The target was Prp, the ribosomal processing cysteine protease, from Thermotogales; the stretch used may be one domain of it. Residues are counted straight along each chain as shown.

Target sequence: MIKVTFHKMGDKYIGFDVEGHADFEDGVDRVCTAVSVLTTHTVKSITEKFKNMGSYEKRKGFLIFRVKEIDDERSNDFIGALFDSLKDLENRFPSSIHVEVMDDGT

Starting binder, a nanobody: DVQLQASGGGSVQAGGSLRLSCVASQNIDDFYLLGWYRQVPGSQRERVALIFGKRIDYAGSVEGRFTISRDNAKNSIYLQMNNLKPEDSAVYYCRARGRDNYWGQGTQVTVSS

Modelled complex:
């Protein structure tokens, strides 16, 4: 199961974590591939086009991304769009992916 | 590993002032959230004042009386507490969050009437 945690402060997205036992190197997992492509696209857009990287770490089965500037509307919209897409994926494959939200202010 | 050292608590009469300090073991620019929380025994820890990005957020009960600030050169955050009330009595904890989440050990504030 892949677990995706979106981090927020109020209505602003700060970033997200991806955790799971998906192994793209051993074969094709369509849910894992979709999560990897969508998250990589989002990170590249924010870091390369919007220049808004705070921290980024990616290892096998593990990804953490945080924006540097939480008030950047473009970055916030891109993370929100990622959230919507991963919620749709969760609805289709509830045993393969779980999406949750954490309020970092609490 | 990041260490946060909170200090500046103490006893004061109502209407008095205190300034809390929290020193981090590394550059506080590494954190997207810095803040102060407080906890009364038997209750959940509650937000007091936060710095996140370019924004500052205060709990309604302290707005206008408390001011959070930072000094990057000293790797420190502060909480200036004015016009203290007995209901402000609590253990105050500083927090820094970036990739990971870190808490200070707490400093006791006691306000007597």
């Amino acid at each position: 199961m892949i677990k995706v945690t979106f981090h927020k402060m109020g209505d602003k997205y700060i970033g997200f974590d991806v955790e799971g036992h998906a192994d793209f190197e051993d074969g094709v997992d369509r849910v894992c591939t979709a999560v990897s492509v969508l998250t990589t696209h989002t990170v590249k857009s924010i870091t390369e086009k919007f220049k808004n990287m705070g921290s980024y770490e990616k290892r096998k089965g593990f990804l953490i991304f945080r924006v540097k500037e939480i008030d950047d509307e473009r970055s916030n919209d891109f993370i929100g769009a990622l959230f919507d897409s991963l919620k749709d994926l969760e609805n289709r494959f509830p045993s393969s992916i779980h999406v949750e939200v954490m309020d970092d202010g609490t | 590993d990041v260490q946060l050292q909170a200090s500046g608590g103490g006893s004061v009469q109502a209407g008095g002032s205190l300034r809390l300090s929290c020193v981090a073991s590394q550059n506080i620019d590494d954190f997207y959230l810095l803040g102060w929380y407080r906890q009364v025994p038997g209750s959940q820890r509650e937000r007091v004042a936060l710095i996140f990005g370019k924004r500052i957020d205060y709990a309604g009960s302290v707005e206008g009386r408390f001011t959070i600030s930072r000094d990057n050169a000293k790797n420190s955050i502060y909480l200036q507490m004015n016009n203290l009330k007995p209901e402000d009595s609590a253990v105050y904890y500083c927090r820094a969050r970036g990739r990971d989440n870190y808490w200070g050990q707490g400093t006791q504030v006691t306000v007597s009437s």

Nothing here was tested at the bench: the structures, and every effect on binding, are a model's predictions.

The first step paired two substitutions, Phe52→His in CDR2 and Arg95→Lys in CDR3. In the starting binder, Phe52 lay against the target's Met9 and Ile70, while the Arg95 side chain hydrogen-bonded to the target's backbone at Asp104 and Thr106. With Phe52→His and Arg95→Lys, predicted binding came out far weaker than for the reference, which stayed as it was. The model could not place the new side chains reliably. Histidine is more polar than phenylalanine, so it probably suited Met9 and Ile70 less well, but the pair can't tell us which substitution did the damage.

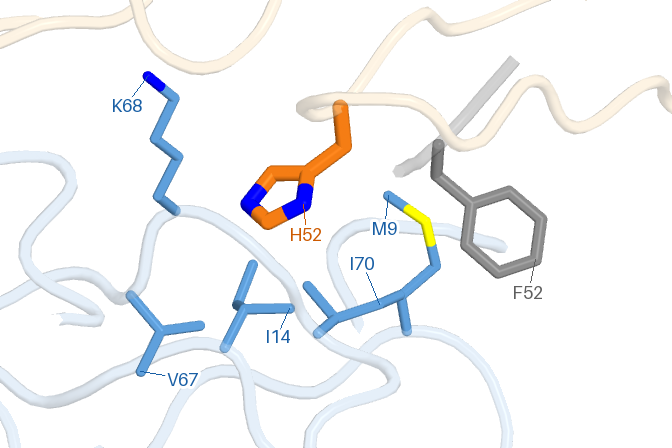
Phe52→His in close-up, with the old side chain in gray, the new one in orange and the target's Met9, Ile14, Val67, Lys68 and Ile70 in blue. In every panel, a dashed line is a polar contact in that particular model; the description keeps to bonds found in a majority of the models.

The next step took Leu33→Thr in CDR1 with Gly98→Tyr in CDR3. Leu33 rested on the target's Met9 and Asp104; Gly98 only grazed its Arg66. What Leu33→Thr and Gly98→Tyr did to predicted binding was leave it about as it was, so the reference did not change. Thr33 held no lasting contact. Tyr98 gained plenty: it lay against the target's Ser55, Ile64 and Arg66, with hydrogen bonds to Ser55 and Arg66. Meanwhile, the binder's Tyr32 lost its hydrogen bond to target Asp104 and Arg99 lost its salt bridge to target Glu57. Perhaps the gains and losses roughly cancelled.

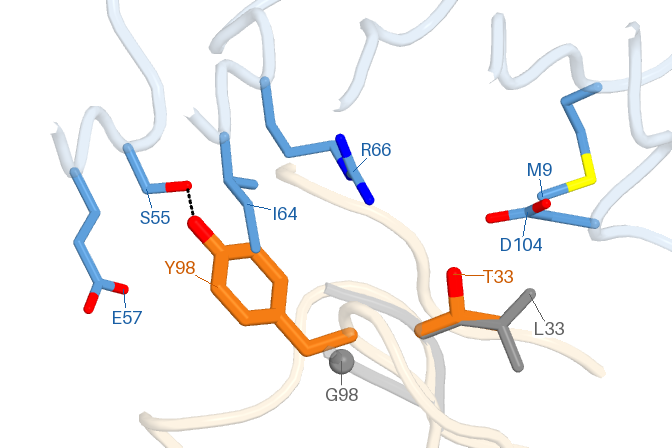
Leu33→Thr and Gly98→Tyr, with the old binder laid onto the new pose and the target's Met9, Ser55, Glu57, Ile64, Arg66 and Asp104 drawn.

Then came two arginines: Arg55→Thr in CDR2 and Arg97→Lys in CDR3. Arg55 made a salt bridge with the target's Asp71 but sat close to its Lys12, a like charge. Arg97 made a salt bridge with the target's Asp104 but sat close to its Arg66, again a like charge. For the binder carrying Arg55→Thr and Arg97→Lys, the association with the target was predicted to be favored over the reference. Both substitutions were kept. Thr55 just brushed target Lys12, and Lys97 still lay against target Asp104. Relief from like-charge crowding is a plausible reason, though the two effects were not separated.

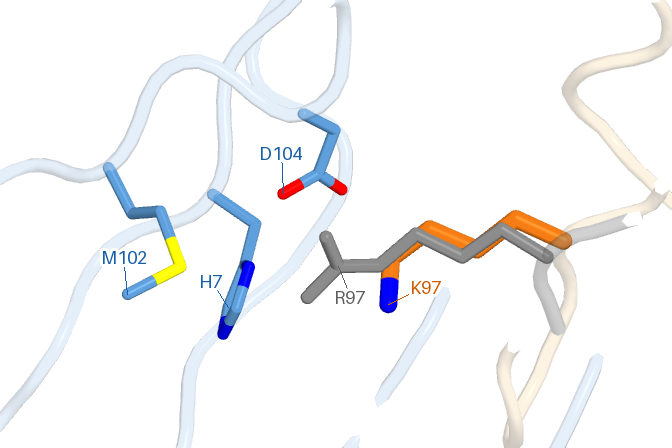
Arg97→Lys in close-up, with the target's His7, Met102 and Asp104.

With Thr55 and Lys97 in the reference, the following step tried Tyr32→Leu in CDR1 and Leu50→Val in CDR2. Tyr32 lay against the target's Ile14, Ile70 and Asp104 and hydrogen-bonded to Asp104; Leu50 made only light contact with Met9 and Gly105. With Tyr32→Leu and Leu50→Val, predicted binding came out far weaker than for the reference, which was retained. No trustworthy placement emerged for either new residue. A leucine side chain cannot hydrogen-bond, so losing the link to target Asp104 may have mattered, but Leu50→Val shares the blame.

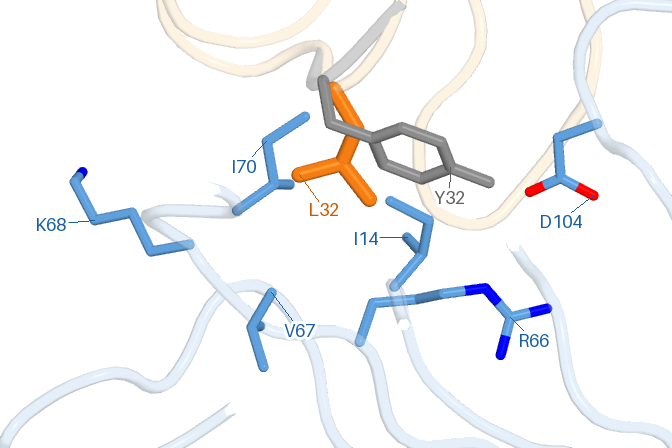
Tyr32→Leu, laid onto the earlier design's pose, with the target's Ile14, Arg66, Val67, Lys68, Ile70 and Asp104.

Next, two CDR3 arginines were replaced together, Arg95→Ser and Arg99→Phe. Arg95 still held the target's backbone at Asp104 and Thr106, and Arg99 made a salt bridge with target Glu57. What Arg95→Ser and Arg99→Phe did to predicted binding was weaken it severely, and the reference stood. Phe99 found the target's Arg59, Phe62 and Ile64, but Ser95 held nothing lasting. The whole pose shifted, and the binder's Tyr37 lost its hydrogen bond to the backbone of target Gly105. Serine is much shorter than arginine, which may explain the lost hold at 95; the share due to Phe99 is unknown.

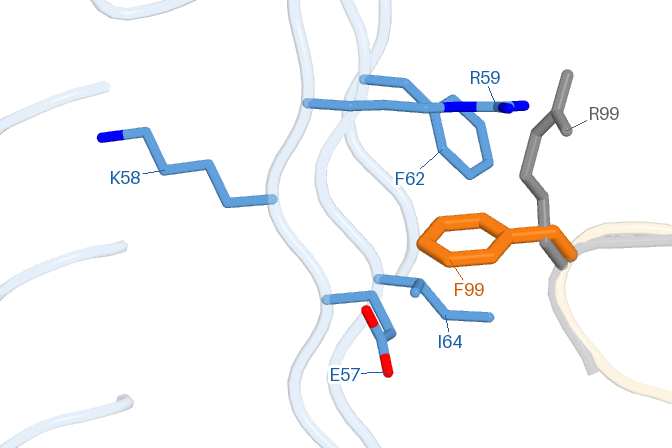
Arg99→Phe, with the old binder laid onto the new pose and the target's Glu57, Lys58, Arg59, Phe62 and Ile64 drawn.

The step after that moved away from the contact surface, with Asp57→Glu in CDR2 and Asn101→Asp in CDR3. Neither original residue had a lasting contact with the target. For the binder carrying Asp57→Glu and Asn101→Asp, the association with the target was predicted to be favored over the reference, and both substitutions were carried forward. The new residues didn't touch the target either. The one recorded gain was at the binder's Phe52, which now also lay against target Lys12. The contacts don't really explain this result.

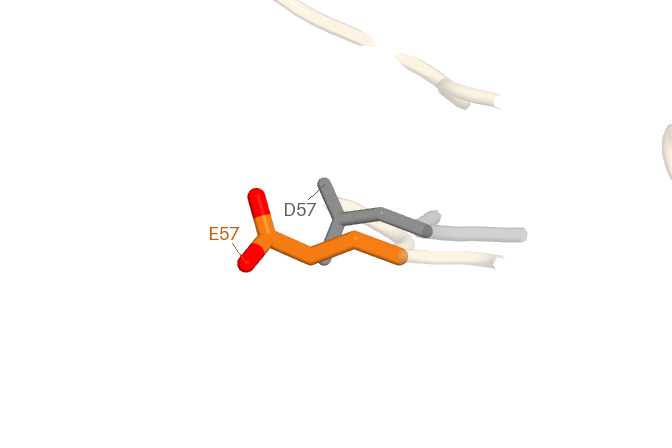
Asp57→Glu in close-up, with no target residue close enough to be drawn.

Arg95 came up again, this time by itself, as Arg95→Asn. Its side chain was still hydrogen-bonded to the target's backbone at Asp104 and Thr106. With Arg95→Asn, predicted binding came out far weaker than for the reference, which was unchanged. The model gave Asn95 no dependable position. Here nothing else had changed, so the loss belongs to this position. Asparagine is polar too, but shorter and uncharged, and probably could not replace arginine's hold.

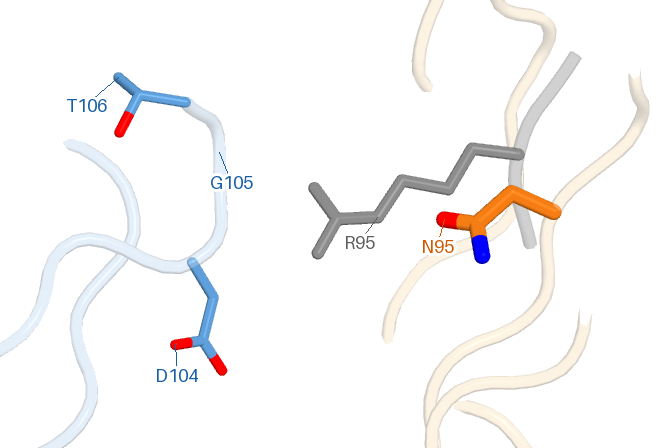
Arg95→Asn in close-up, with the target's Asp104, Gly105 and Thr106.

Gly53→Asn in CDR2 was then combined with Lys97→Arg, which restored the starting residue at 97. Gly53 made slight contact with the target's Ile70 and Asp71; Lys97 lay against its Asp104. What Gly53→Asn and Lys97→Arg did to predicted binding was weaken it greatly, so Gly53 and Lys97 stayed. On paper there were gains: Asn53 hydrogen-bonded to target Asp71, and Arg97 regained the salt bridge to target Asp104. But the binder's Phe52 lost target Lys12, and its Lys54 lost target Asp71. The larger side chain at 53 may have disturbed its neighbors, though this pair alone can't show that.

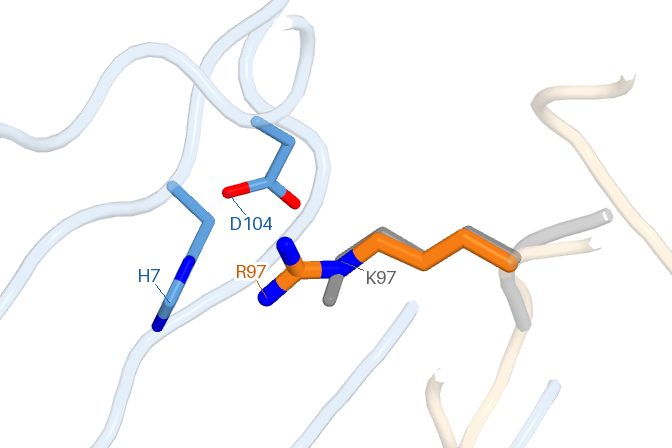
Lys97→Arg in close-up, with the target's His7 and Asp104.

Phe52→Ser was a single substitution. Phe52 by now lay against the target's Met9, Lys12 and Ile70. For the binder carrying Phe52→Ser, the association with the target was predicted to be disfavored relative to the reference, plainly but not drastically, and Phe52 was retained. Ser52 kept Met9 and made a backbone hydrogen bond to Lys12, while the binder's Thr55 also hydrogen-bonded to that lysine. Contact with Ile70 was gone. A small, polar side chain likely gave up nonpolar contact that the new hydrogen bonds did not repay.

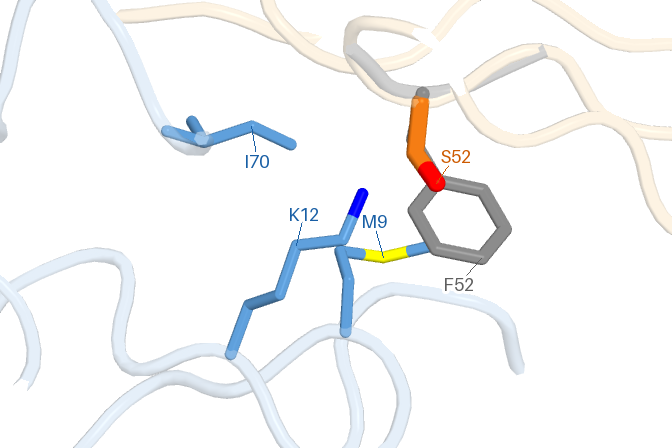
Phe52→Ser in close-up, with the target's Met9, Lys12 and Ile70.

Leu33→Asp and Arg95→Thr followed. Leu33 was resting on the target's Met9, and Arg95 was in its usual place on the backbone of Asp104 and Thr106. With Leu33→Asp and Arg95→Thr, predicted binding came out far weaker than for the reference, which held. Neither new residue could be placed with confidence. Given the Arg95→Asn result, losing arginine probably accounts for much of this; a charged aspartate near Met9 may have added to it.

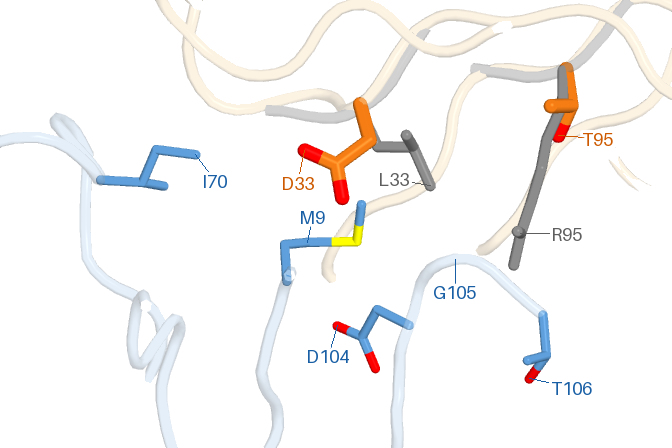
Leu33→Asp and Arg95→Thr, laid onto the earlier design's pose, with the target's Met9, Ile70, Asp104, Gly105 and Thr106.

Another step put isoleucine at two positions, Phe52→Ile and Arg95→Ile. Phe52 covered the target's Met9, Lys12 and Ile70, and Arg95 held the backbone of Asp104 and Thr106. What Phe52→Ile and Arg95→Ile did to predicted binding was weaken it heavily, and the reference was kept. Again the model settled on no reliable arrangement. Isoleucine's side chain cannot hydrogen-bond, so the loss at 95 is the likelier culprit; whether Ile52 would do by itself remains open.

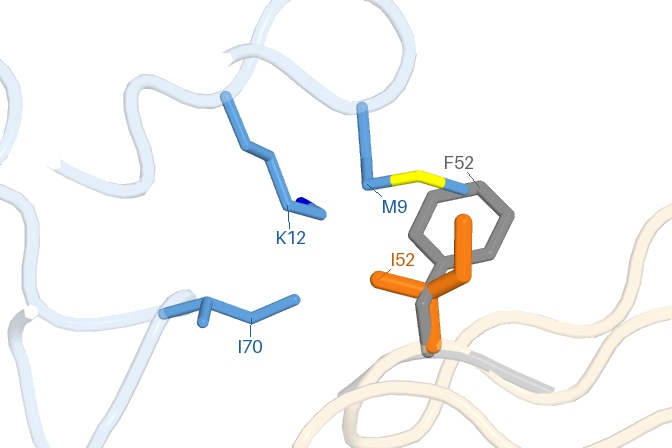
Phe52→Ile, laid onto the earlier design's pose, with the target's Met9, Lys12 and Ile70.

Phe52→Ser then returned, now joined by Gly53→Asn. The old contacts were the ones just described for Phe52, plus Gly53's light touch on the target's Ile70 and Asp71. For the binder carrying Phe52→Ser and Gly53→Asn, the association with the target was predicted to be strongly disfavored relative to the reference, which remained in place. Ser52 touched Ile70 and hydrogen-bonded to Asp71; Asn53 hydrogen-bonded to Glu69. Phe52→Ser alone had cost less against this same reference, so Gly53→Asn appears to have made matters worse, despite its new hydrogen bond.

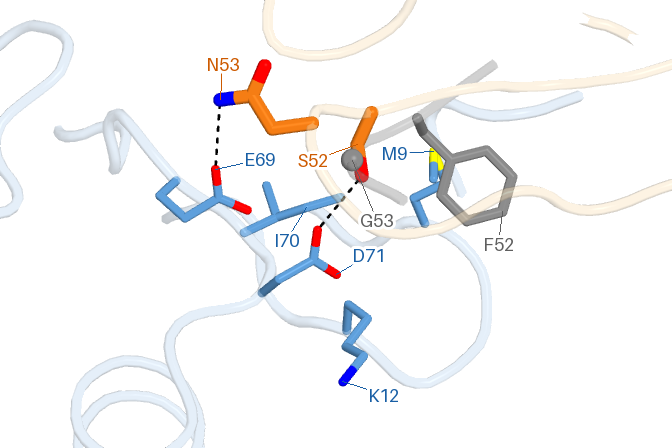
Phe52→Ser and Gly53→Asn in close-up, with the target's Met9, Lys12, Glu69, Ile70 and Asp71.

Thr55→Phe was tried with Arg95→Leu. Thr55 only skimmed the target's Lys12, and Arg95 had its backbone hydrogen-bonding partners at Asp104 and Thr106. With Thr55→Phe and Arg95→Leu, predicted binding came out far weaker than for the reference, so neither was adopted. No firm position was found for Phe55 or Leu95. Leucine can't hydrogen-bond through its side chain, which fits the pattern at 95; Phe55 can't be judged from this pair.

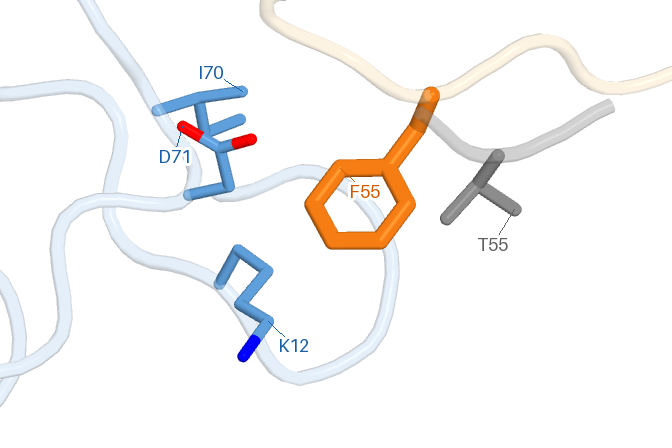
Thr55→Phe in close-up, with the target's Lys12, Ile70 and Asp71.

In CDR2, Phe52→Pro was joined with Thr55→Ser. Phe52 lay on the target's Met9, Lys12 and Ile70, and Thr55 sat at the edge of Lys12. What Phe52→Pro and Thr55→Ser did to predicted binding was weaken it markedly, and the reference was left alone. Pro52 kept only Met9. Ser55 gained a hydrogen bond to Lys12, but the binder's Lys54 lost its contact with target Asp71. Proline is smaller than phenylalanine and not aromatic, so lost coverage at 52 is a reasonable suspect.

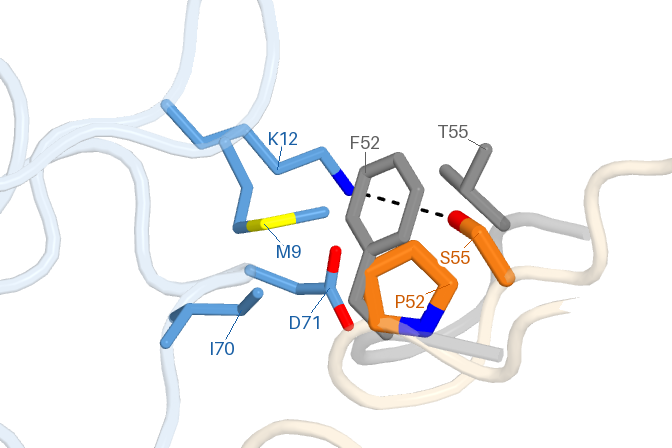
Phe52→Pro and Thr55→Ser in close-up, with the target's Met9, Lys12, Ile70 and Asp71.

Two CDR1 neighbors changed together next, Tyr32→Gly and Leu33→Tyr. Tyr32 touched the target's Ile14, Ile70 and Asp104, with a hydrogen bond to Asp104; Leu33 rested on Met9. For the binder carrying Tyr32→Gly and Leu33→Tyr, the association with the target was predicted to be far less favored than for the reference, which survived. Neither new residue had a credible placement. Glycine has no side chain to offer Ile14 or Asp104, which may be the main loss, but Tyr33 was not tested separately.

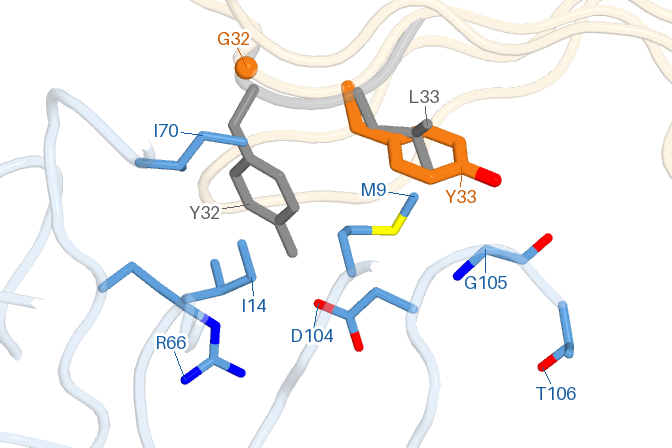
Tyr32→Gly and Leu33→Tyr, laid onto the earlier design's pose, with the target's Met9, Ile14, Arg66, Ile70, Asp104, Gly105 and Thr106.

Arg99→Ile was made alone in CDR3. Arg99 touched the target's Ser55 and made a salt bridge with its Glu57. With Arg99→Ile, predicted binding came out stronger than for the reference, and Ile99 was taken in. The salt bridge was gone; Ile99 kept Ser55 and added Ile64. A nonpolar side chain probably suited Ile64 better than a charged one did.

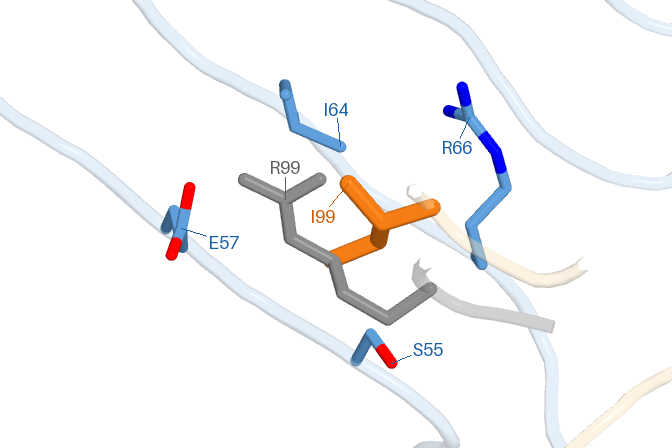
Arg99→Ile in close-up, with the target's Ser55, Glu57, Ile64 and Arg66.

That binder was the best overall, carrying Arg55→Thr, Asp57→Glu, Arg97→Lys, Arg99→Ile and Asn101→Asp. Its binding was predicted to be far stronger than the starting binder's, with moderate confidence in the modelled interface.

Final binder: DVQLQASGGGSVQAGGSLRLSCVASQNIDDFYLLGWYRQVPGSQRERVALIFGKTIEYAGSVEGRFTISRDNAKNSIYLQMNNLKPEDSAVYYCRAKGIDDYWGQGTQVTVSS

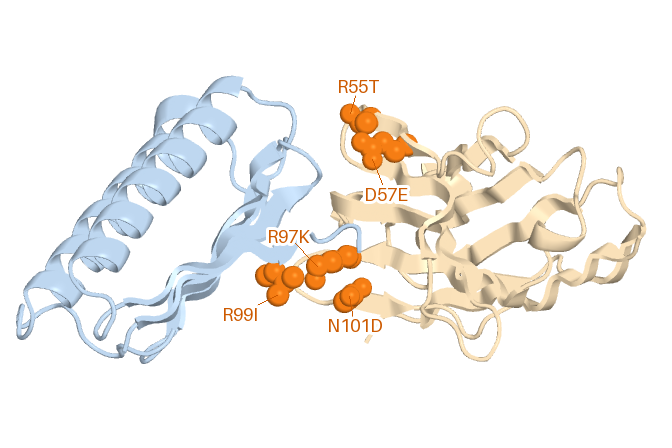
The whole final complex, with the target in pale blue, the binder in pale orange and the side chains that differ from the start as orange spheres.

So what does this target want from a binder? The predictions favor, above all, arginine at binder position 95, holding the backbone of the target's Asp104 and Thr106. Every replacement there came with a large loss, and asparagine showed it alone. At 52 they favor a broad aromatic over the target's Met9 and Ile70; serine alone was worse, while histidine, isoleucine and proline were tried only in pairs. Tyrosine at 32, reaching Ile14 and Asp104, also looks worth keeping, though both its replacements had company.

At 99, a nonpolar isoleucine facing Ile64 is favored over arginine; phenylalanine failed only alongside the loss of Arg95. Lysine at 97 near Asp104 and a small threonine at 55 near Lys12 look suitable, but they arrived together. Leu33 suits Met9, yet threonine there was tolerated alongside Tyr98. Glycine at 53 seems best left alone. Glutamate at 57 and aspartate at 101 helped as a pair, for reasons the contacts don't show.

What to avoid is trading Arg95 or the aromatic at 52 for smaller side chains, crowding positive charge against the target's Lys12 and Arg66, and counting a new hydrogen bond as a gain before checking what its neighbors lost.